Fitting a nanobody to a helix and its flanking loops

A site that mixes charged side chains, exposed backbone and small nonpolar patches poses a chemical problem: a binder must cover the greasy parts without stranding polar groups away from water. Here the site was a helix and its flanking loops in a lytic transglycosylase domain-containing protein from Xanthomonas, and the binder was a nanobody.

Target sequence: MLLEFMDLAQQCAPTVAPQTMAALVQVESGFNPYAVGVVDGRLARQPVNLEEAVATAQQLEAGGWNFSLGIAQVNRHNLPKYKLTYAQAFDACANLRVGRD

Starting nanobody: QVQLQESGGGLVQAGGSLRLSCTASGRTSGIDVVGWFRQAPGKDREFVAAIQWSGGRTDNAGSVKGRFTISRDNAKNTVYLQMNSLKPEDTAVYYCAALAPPGPGSTVFYLYWGQGTQVTVSS

Backbone model:
């Protein structure tokens, strides 16, 4: 799992040392590509698949919440800047690529 | 805990109308948002519409804007999806979902799901 992440980090965010990215991702999401972090709140249980994660993001948006998405916890307000949908934001590679910025 | 039960699905001809119901039970006083999602065979589940429980603000997906209306009956703890001008492309299993805390005074949220109701639109 960690070794598999190191390969992904090297591929998707090569300008950041894989060990640095792993430390960030451990703190941010515990390596959960479907993680959703709510500003001034939290989920009792994190999504375990893409379908659940996207639905959670949609509901949080409808409720007026601010939240961060994915393995590196990219804030929802940054998604338009990178032209990402919620589904794309949960892709670990795309998330890491945006998160390094 | 919140439990959700969908009803009102069925077979309808294109151009017709159908009203889905999502009835909430359990700890309903803390519900923040109720939404409708749908899943057609071989496709991902997609957002349809949502309503804030307290304020009545609604959001609709672009694909159903102008045709579907989400509403709420406070007295019955029920959210409705009125579906008009139905198209064969609207054929799917429709799910309701509720964003709510597991207990009173909590800022911790769960996303609770219903079991789904089938809508089939024939041409």
């Amino acid at each position: 799992m960690l070794l598999e992440f190191m390969d992904l980090a090297q591929q998707c965010a090569p300008t950041v040392a894989p060990q640095t990215m792993a430390a960030l991702v451990q703190v941010e999401s515990g390596f959960n590509p479907y993680a959703v972090g709510v500003v001034d709140g939290r989920l009792a249980r994190q999504p375990v698949n893409l379908e659940e994660a996207v639905a959670t993001a949609q509901q949080l948006e409808a409720g007026g919440w601010n939240f961060s998405l994915g393995i590196a916890q990219v804030n929802r307000h940054n998604l338009p800047k990178y032209k990402l949908t919620y589904a794309q934001a949960f892709d670990a590679c795309a998330n890491l690529r945006v998160g390094r910025d | 805990q919140v439990q959700l039960q969908e009803s009102g699905g069925g077979l309808v001809q294109a151009g017709g109308s159908l009203r889905l119901s999502c009835t909430a039970s359990g700890r309903t006083s803390g519900i923040d948002v109720v939404g409708w999602f749908r899943q057609a065979p071989g496709k991902d589940r997609e957002f349809v519409a949502a309503i804030q429980w307290s304020g009545g603000r609604t959001d609709n997906a672009g694909s159903v804007k102008g045709r579907f209306t989400i509403s709420r009956d406070n007295a019955k703890n029920t959210v409705y999806l009125q579906m008009n001008s139905l198209k064969p492309e609207d054929t799917a299993v429709y799910y309701c979902a509720a964003l709510a805390p597991p207990g009173p005074g909590s800022t911790v949220f769960y996303l609770y799901w219903g079991q789904g109701t089938q809508v089939t639109v024939s041409s």

Residues are numbered sequentially along each chain, not by an antibody scheme, and every substitution was in the binder. All structures and binding effects were computed, and only experiments could confirm them.

In the starting model, the binder's framework residues F37, R45, F47 and W113 lay along the target helix, as did A97, L99 and L111 of CDR3, the third binding loop. Binder positions 107 and 109 formed backbone hydrogen bonds with the loop containing target R42 and A44, while D32 in CDR1 hydrogen-bonded to target W65.

When Q52V, L99D and T107Y were introduced, the predicted verdict for binding was impairment. Binder Q52 had grazed target A62 and G63, L99 had rested against target Q59 and L60, and T107 had paired with the backbone of target R42. The variant could not be placed reliably. Burying a charge in place of leucine was a plausible cost, though it was not tested alone.

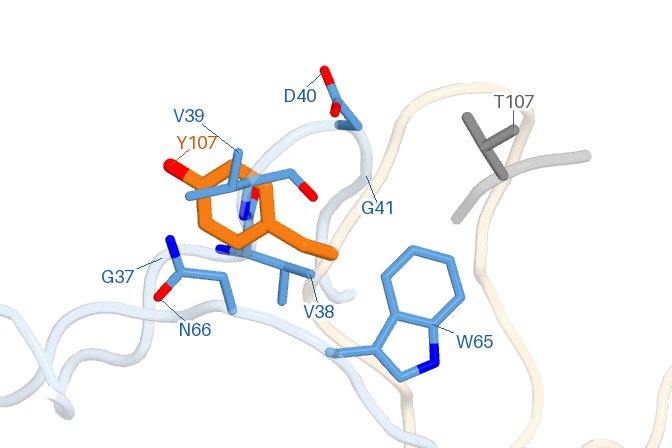
T107Y laid onto the earlier pose near target D40, G41 and W65, with the old side chain gray, the new one orange and target residues blue. Here and below, any dashes link polar atoms that lie close in one sampled model; some don't hold up in repeat predictions, and the text doesn't count them.

The takeaway for G35W was that predicted binding deteriorated. This CDR1 glycine had lain just within reach of target Q59, and no dependable pose emerged with tryptophan. There was probably too little room beside the helix for the large ring. The starting design remained the running best.

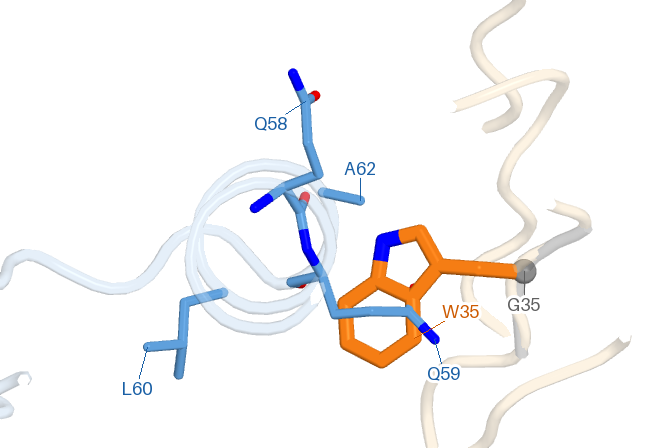
G35W laid onto the earlier pose beside target Q58, Q59, L60 and A62.

Together, T107R, V108T, F109L and Y110T made the nanobody bind far better in the prediction. This CDR3 stretch kept its backbone hydrogen bonds, while R107 added one to the backbone of target D40 and leaned against target D40 and W65. Binder T108 and L109 preserved their predecessors' contacts, whereas T110 only brushed target A44, where tyrosine had covered target A44 and R45. Arginine's reach offered an appealing explanation, but the credit belonged to the group. All four substitutions were carried forward.

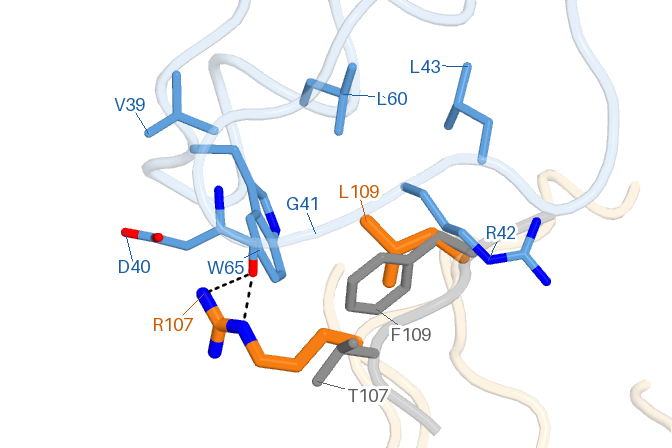
F109L and T107R with target D40, R42, L43, L60 and W65.

The P102I variant looked like an improvement in modelled binding. The CDR3 proline had made no lasting contact, and isoleucine only skimmed target A44. Elsewhere, binder R57 in CDR2 gained a hydrogen bond to the backbone of target E61. Removing proline's rigid ring may have let the binder settle differently. I102 joined the running best.

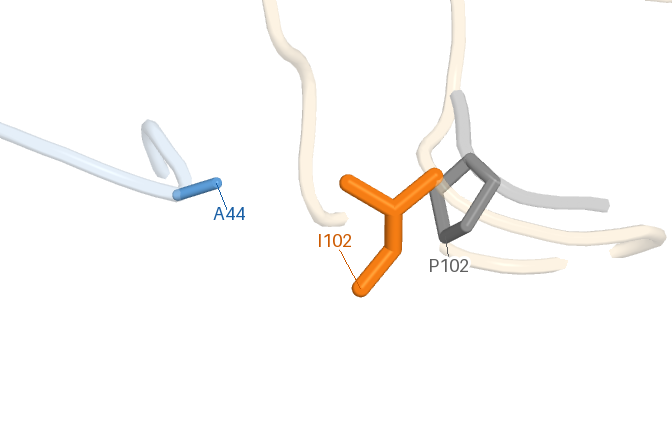
P102I beside target A44.

With V34I, R107T and L109F, the computed verdict was severe impairment. Binder position 34 still grazed target Q59, F109 kept leucine's contacts, and L111 gained target T56. Threonine at 107, however, retained only the backbone pairing with target R42 and lost target D40. Because this variant restored the original residues at 107 and 109, it suggested that one or both positions had driven the earlier CDR3 gain.

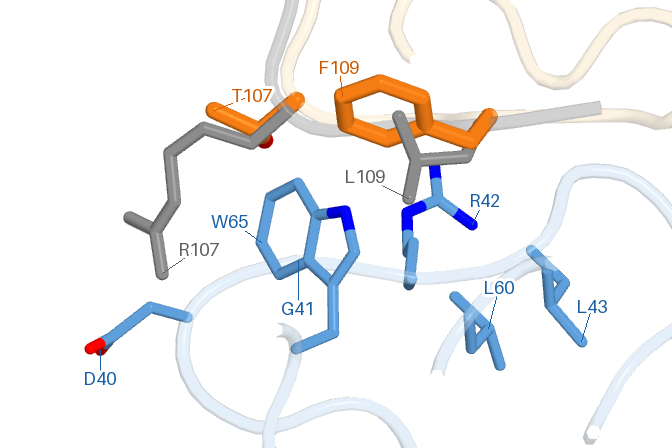
L109F and R107T with target D40, R42, L60 and W65.

For D32S, G35E and L109M, the takeaway was that predicted binding deteriorated sharply. Binder S32 lost the hydrogen bond to target W65, although E35 gained one to target Q59 and M109 reached target V38 and L60. Meanwhile, binder F37 lost target Q59, F47 lost target Q58, and R57 lost its bond to the target backbone. The new contacts seemed to come at the expense of the established fit along the helix.

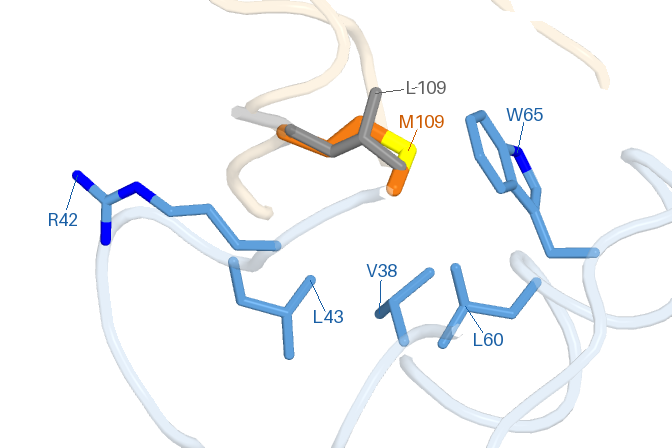
L109M among target V38, R42, L43, L60 and W65.

The combination D32V, V34Y, L109N and L111E was predicted to make the nanobody bind far worse. Its position on the target was uncertain, leaving only the old contacts as a guide. Binder D32 and L109 had engaged target W65, V34 had brushed target Q59, and L111 had covered target A55 and Q59. Making both leucines polar probably weakened the nonpolar fit, and valine's side chain could not replace aspartate's hydrogen bond.

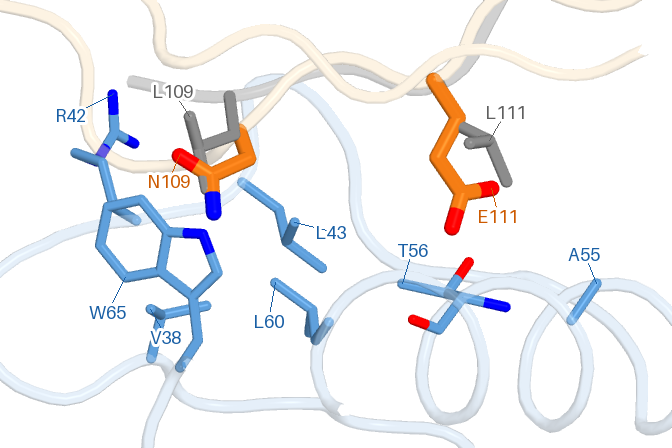
L109N and L111E laid onto the earlier pose near target R42, A55, T56, L60 and W65.

The variant with D32E, S54Y and G103R looked like a step forward in computed binding. Glutamate, one carbon longer than aspartate, kept the hydrogen bond to target W65 and also lay against that residue. Binder R57 gained a salt bridge with target E61. Neither Y54 nor R103 touched the target consistently, so E32 was the most direct candidate, although indirect effects remained possible. All three entered the running best.

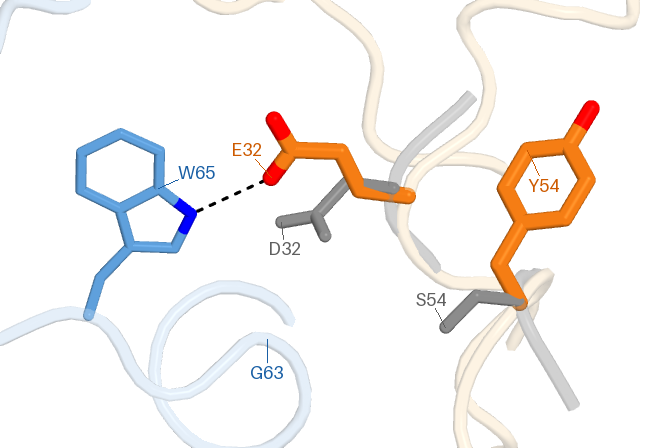
D32E and S54Y with target G63 and W65.

When V34S, R57D and L99Q were introduced, the expected verdict was heavy impairment. No trustworthy pose was found. Binder V34 had been marginal, but R57 had held target E61 by both backbone and side chain, and L99 had sat against the helix. Aspartate at 57 would face a like charge, making repulsion one possible cause.

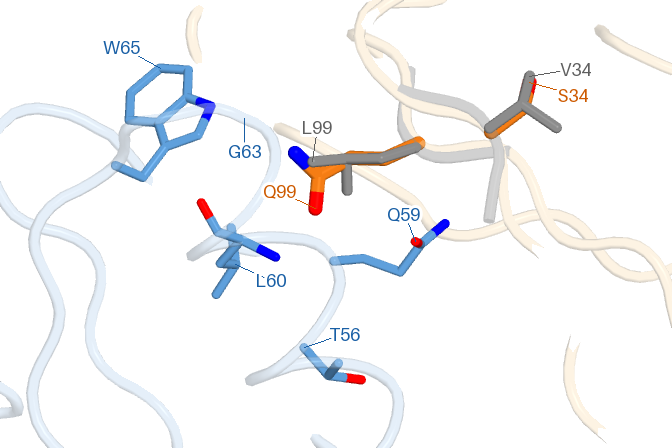
L99Q and V34S with target T56, Q59, L60 and W65.

The takeaway for E32D, L99I and I102L was a decline in modelled binding. Binder D32 still hydrogen-bonded to target W65 but no longer nestled against it. I99 kept target Q59 and L60, while L102 lost the faint touch on target A44. Even conservative exchanges could evidently cost something, perhaps through side-chain length and branching.

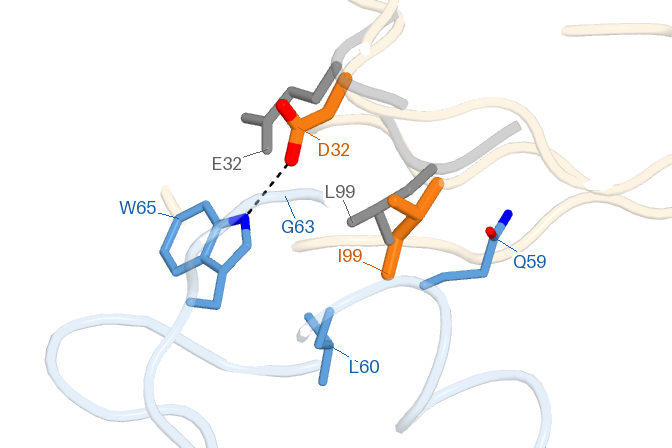
L99I and E32D with target Q59, L60, G63 and W65.

Combining E32R, V33L, G35I and L111I made predicted binding far worse. These binder positions had met the target at W65, A62, Q59 and A55, but the variant had no reliable placement for comparison. Larger side chains at three CDR1 positions may have crowded the interface, and the charge reversal at 32 was another suspect.

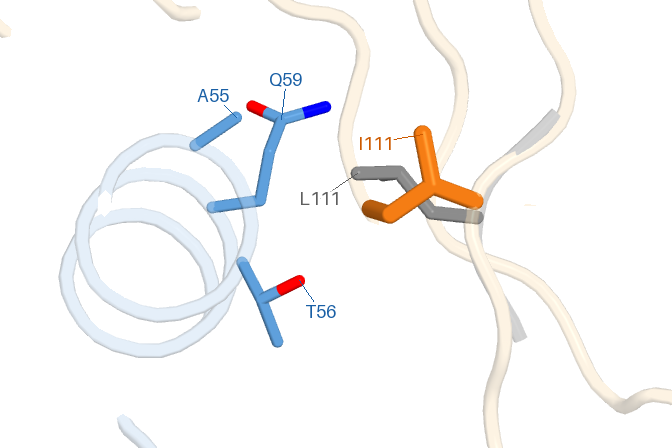
L111I laid onto the earlier pose near target A55, T56 and Q59.

The G35S, R57I, D59N and L109A variant looked like a long step backward in the prediction. Binder S35 hydrogen-bonded to target Q59, N59 removed a negative charge near target E61, and A109 kept leucine's partners. Against this, I57 lost all of arginine's contacts, and target Q59 lost both its hydrogen bond with binder A97 and its contact with binder L99, which now met target W65. These losses apparently outweighed changes that seemed chemically attractive.

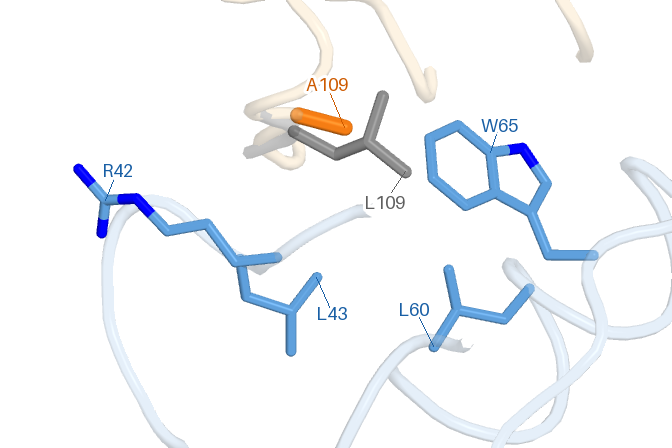
L109A with target R42, L43, L60 and W65.

With R57K, D59G and L109F, the predicted verdict was impairment. Lysine preserved the positive charge at 57 yet, like G59, made no stable contact. Binder F109 kept the same partners, while E32 lost its hold on target W65. Charge alone seemed insufficient at 57, where arginine's broad, hydrogen-bonding tip may have suited target E61 better.

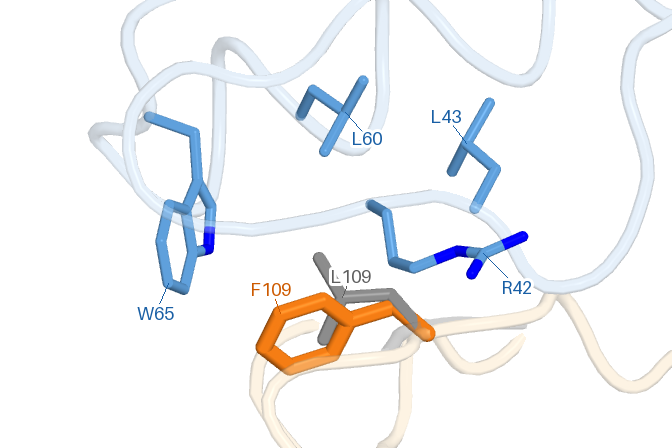
L109F with target R42, L43, L60 and W65.

For R57S, A98N and T110W, the takeaway was that computed binding deteriorated greatly. Binder A98 and T110 had only skimmed target Q59 and A44, respectively, and the new arrangement could not be resolved with confidence. Serine could not supply arginine's salt bridge, and the added bulk in CDR3 may have compounded that loss.

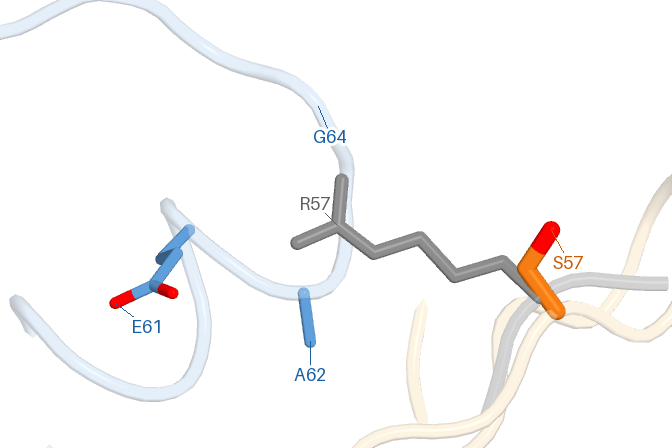
R57S laid onto the earlier pose near target E61, A62 and G64.

The set G30N, E32M, P101A and T110Q left predicted binding about the same. Binder positions 30 and 101 remained without steady contacts, and Q110 settled against target A44. M32 lost the hydrogen bond to target W65 but still lay against it. That bond therefore seemed dispensable with a long, flexible side chain, unless another substitution compensated. The running best stayed unchanged.

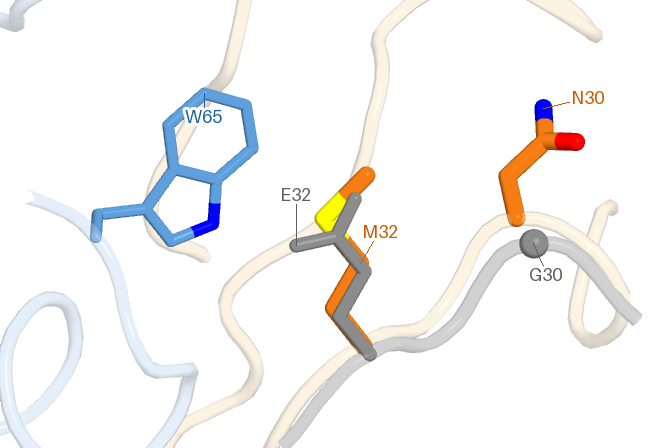
E32M and G30N with target W65.

The variant carrying R57I, L99Q, R107M and L111A looked like a major setback for modelled binding. Binder I57 let go of target E61 and A62, and M107 exchanged target D40 and W65 for G41, keeping its backbone pairing. Binder Q99 retained leucine's partners, but A111 no longer reached target A55, and A97 lost its hydrogen bond. Several separate anchors appeared to have loosened at once.

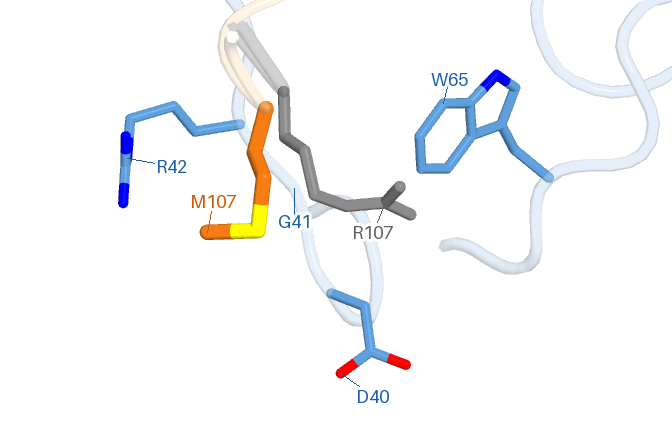
R107M with target D40, G41, R42 and W65.

When Q52V, L109Y and L111M were introduced, the computed verdict was strong impairment. Binder V52 lost glutamine's hydrogen bond to the backbone of target A62, M111 lost target A55, and Y109 kept leucine's contacts. Although binder V33 and L99 gained contacts, E32 lost its hydrogen bond, F37 lost target Q59, and the backbone bond from R57 moved from target E61 to A62. Such scattered changes suggested a shift in how the nanobody sat.

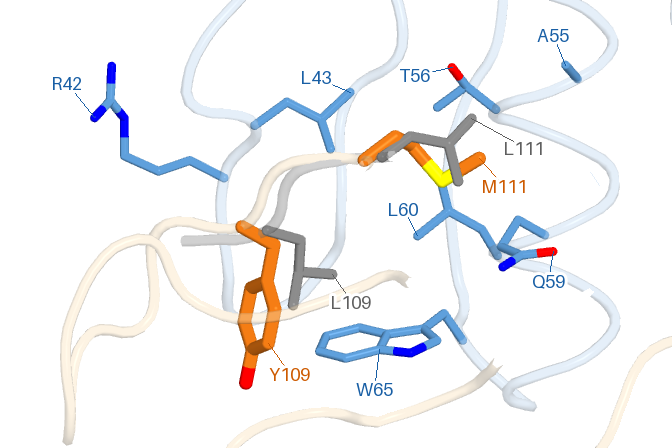
L109Y and L111M with target R42, A55, Q59, L60 and W65.

The takeaway for E32V alone was that predicted binding fell steeply. Valine still touched target W65 but could not hydrogen-bond to it. Binder R57 lost target A62 and R107 lost target W65, which L99 now contacted. Since methionine had been tolerated without the hydrogen bond, albeit among other substitutions, valine's short, branched shape was the likelier problem.

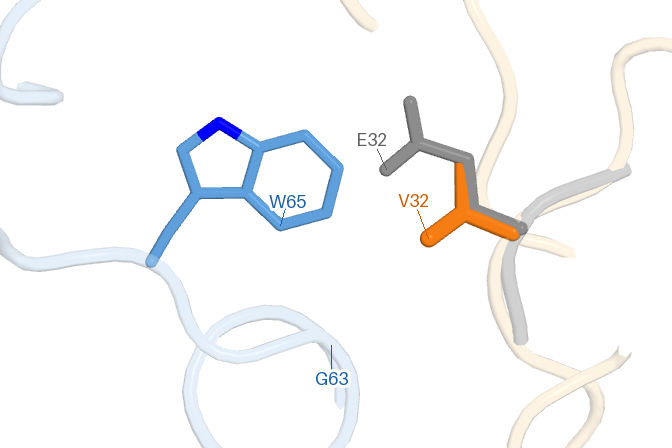
E32V beside target G63 and W65.

The overall best was the design completed by D32E, S54Y and G103R, which also carried P102I, T107R, V108T, F109L and Y110T. It was predicted to bind far better than the starting nanobody, with moderate confidence in the modelled interface.

Final nanobody: QVQLQESGGGLVQAGGSLRLSCTASGRTSGIEVVGWFRQAPGKDREFVAAIQWYGGRTDNAGSVKGRFTISRDNAKNTVYLQMNSLKPEDTAVYYCAALAPIRPGSRTLTLYWGQGTQVTVSS

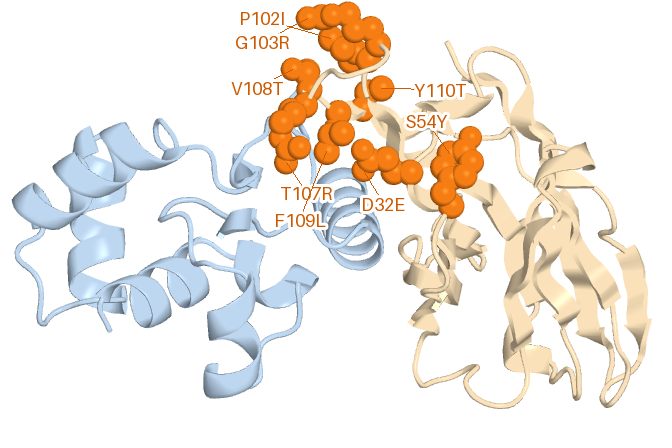
The whole final complex, with the target pale blue, the binder pale orange and side chains that differ from the start as orange spheres.

At the target's loops, the predictions favored a CDR3 backbone paired with target R42 and A44, arginine at binder position 107 reaching target D40, and leucine at 109 against target W65. They also favored a long, unbranched side chain at binder position 32 beside that tryptophan, with glutamate retained and methionine apparently tolerated.

Along the helix, they favored binder R57 opposite target E61, binder Q52 at the backbone of target A62, and leucines at 99 and 111 covering target A55, Q59 and L60. Binder V33, F37, F47, A97 and W113, together with the salt bridge from binder R45 to target E51, completed the interface, though their individual importance was not tested.

The clearest things to avoid were tryptophan at binder position 35, where no variant replacing glycine fared well, and valine at 32. The predictions also disfavored replacing either interface arginine at 57 or 107, or making the contacting leucines polar or small. Those lessons came from grouped substitutions and were less certain, but they pointed toward preserving the established fit, since a new hydrogen bond did not help when neighboring contacts gave way.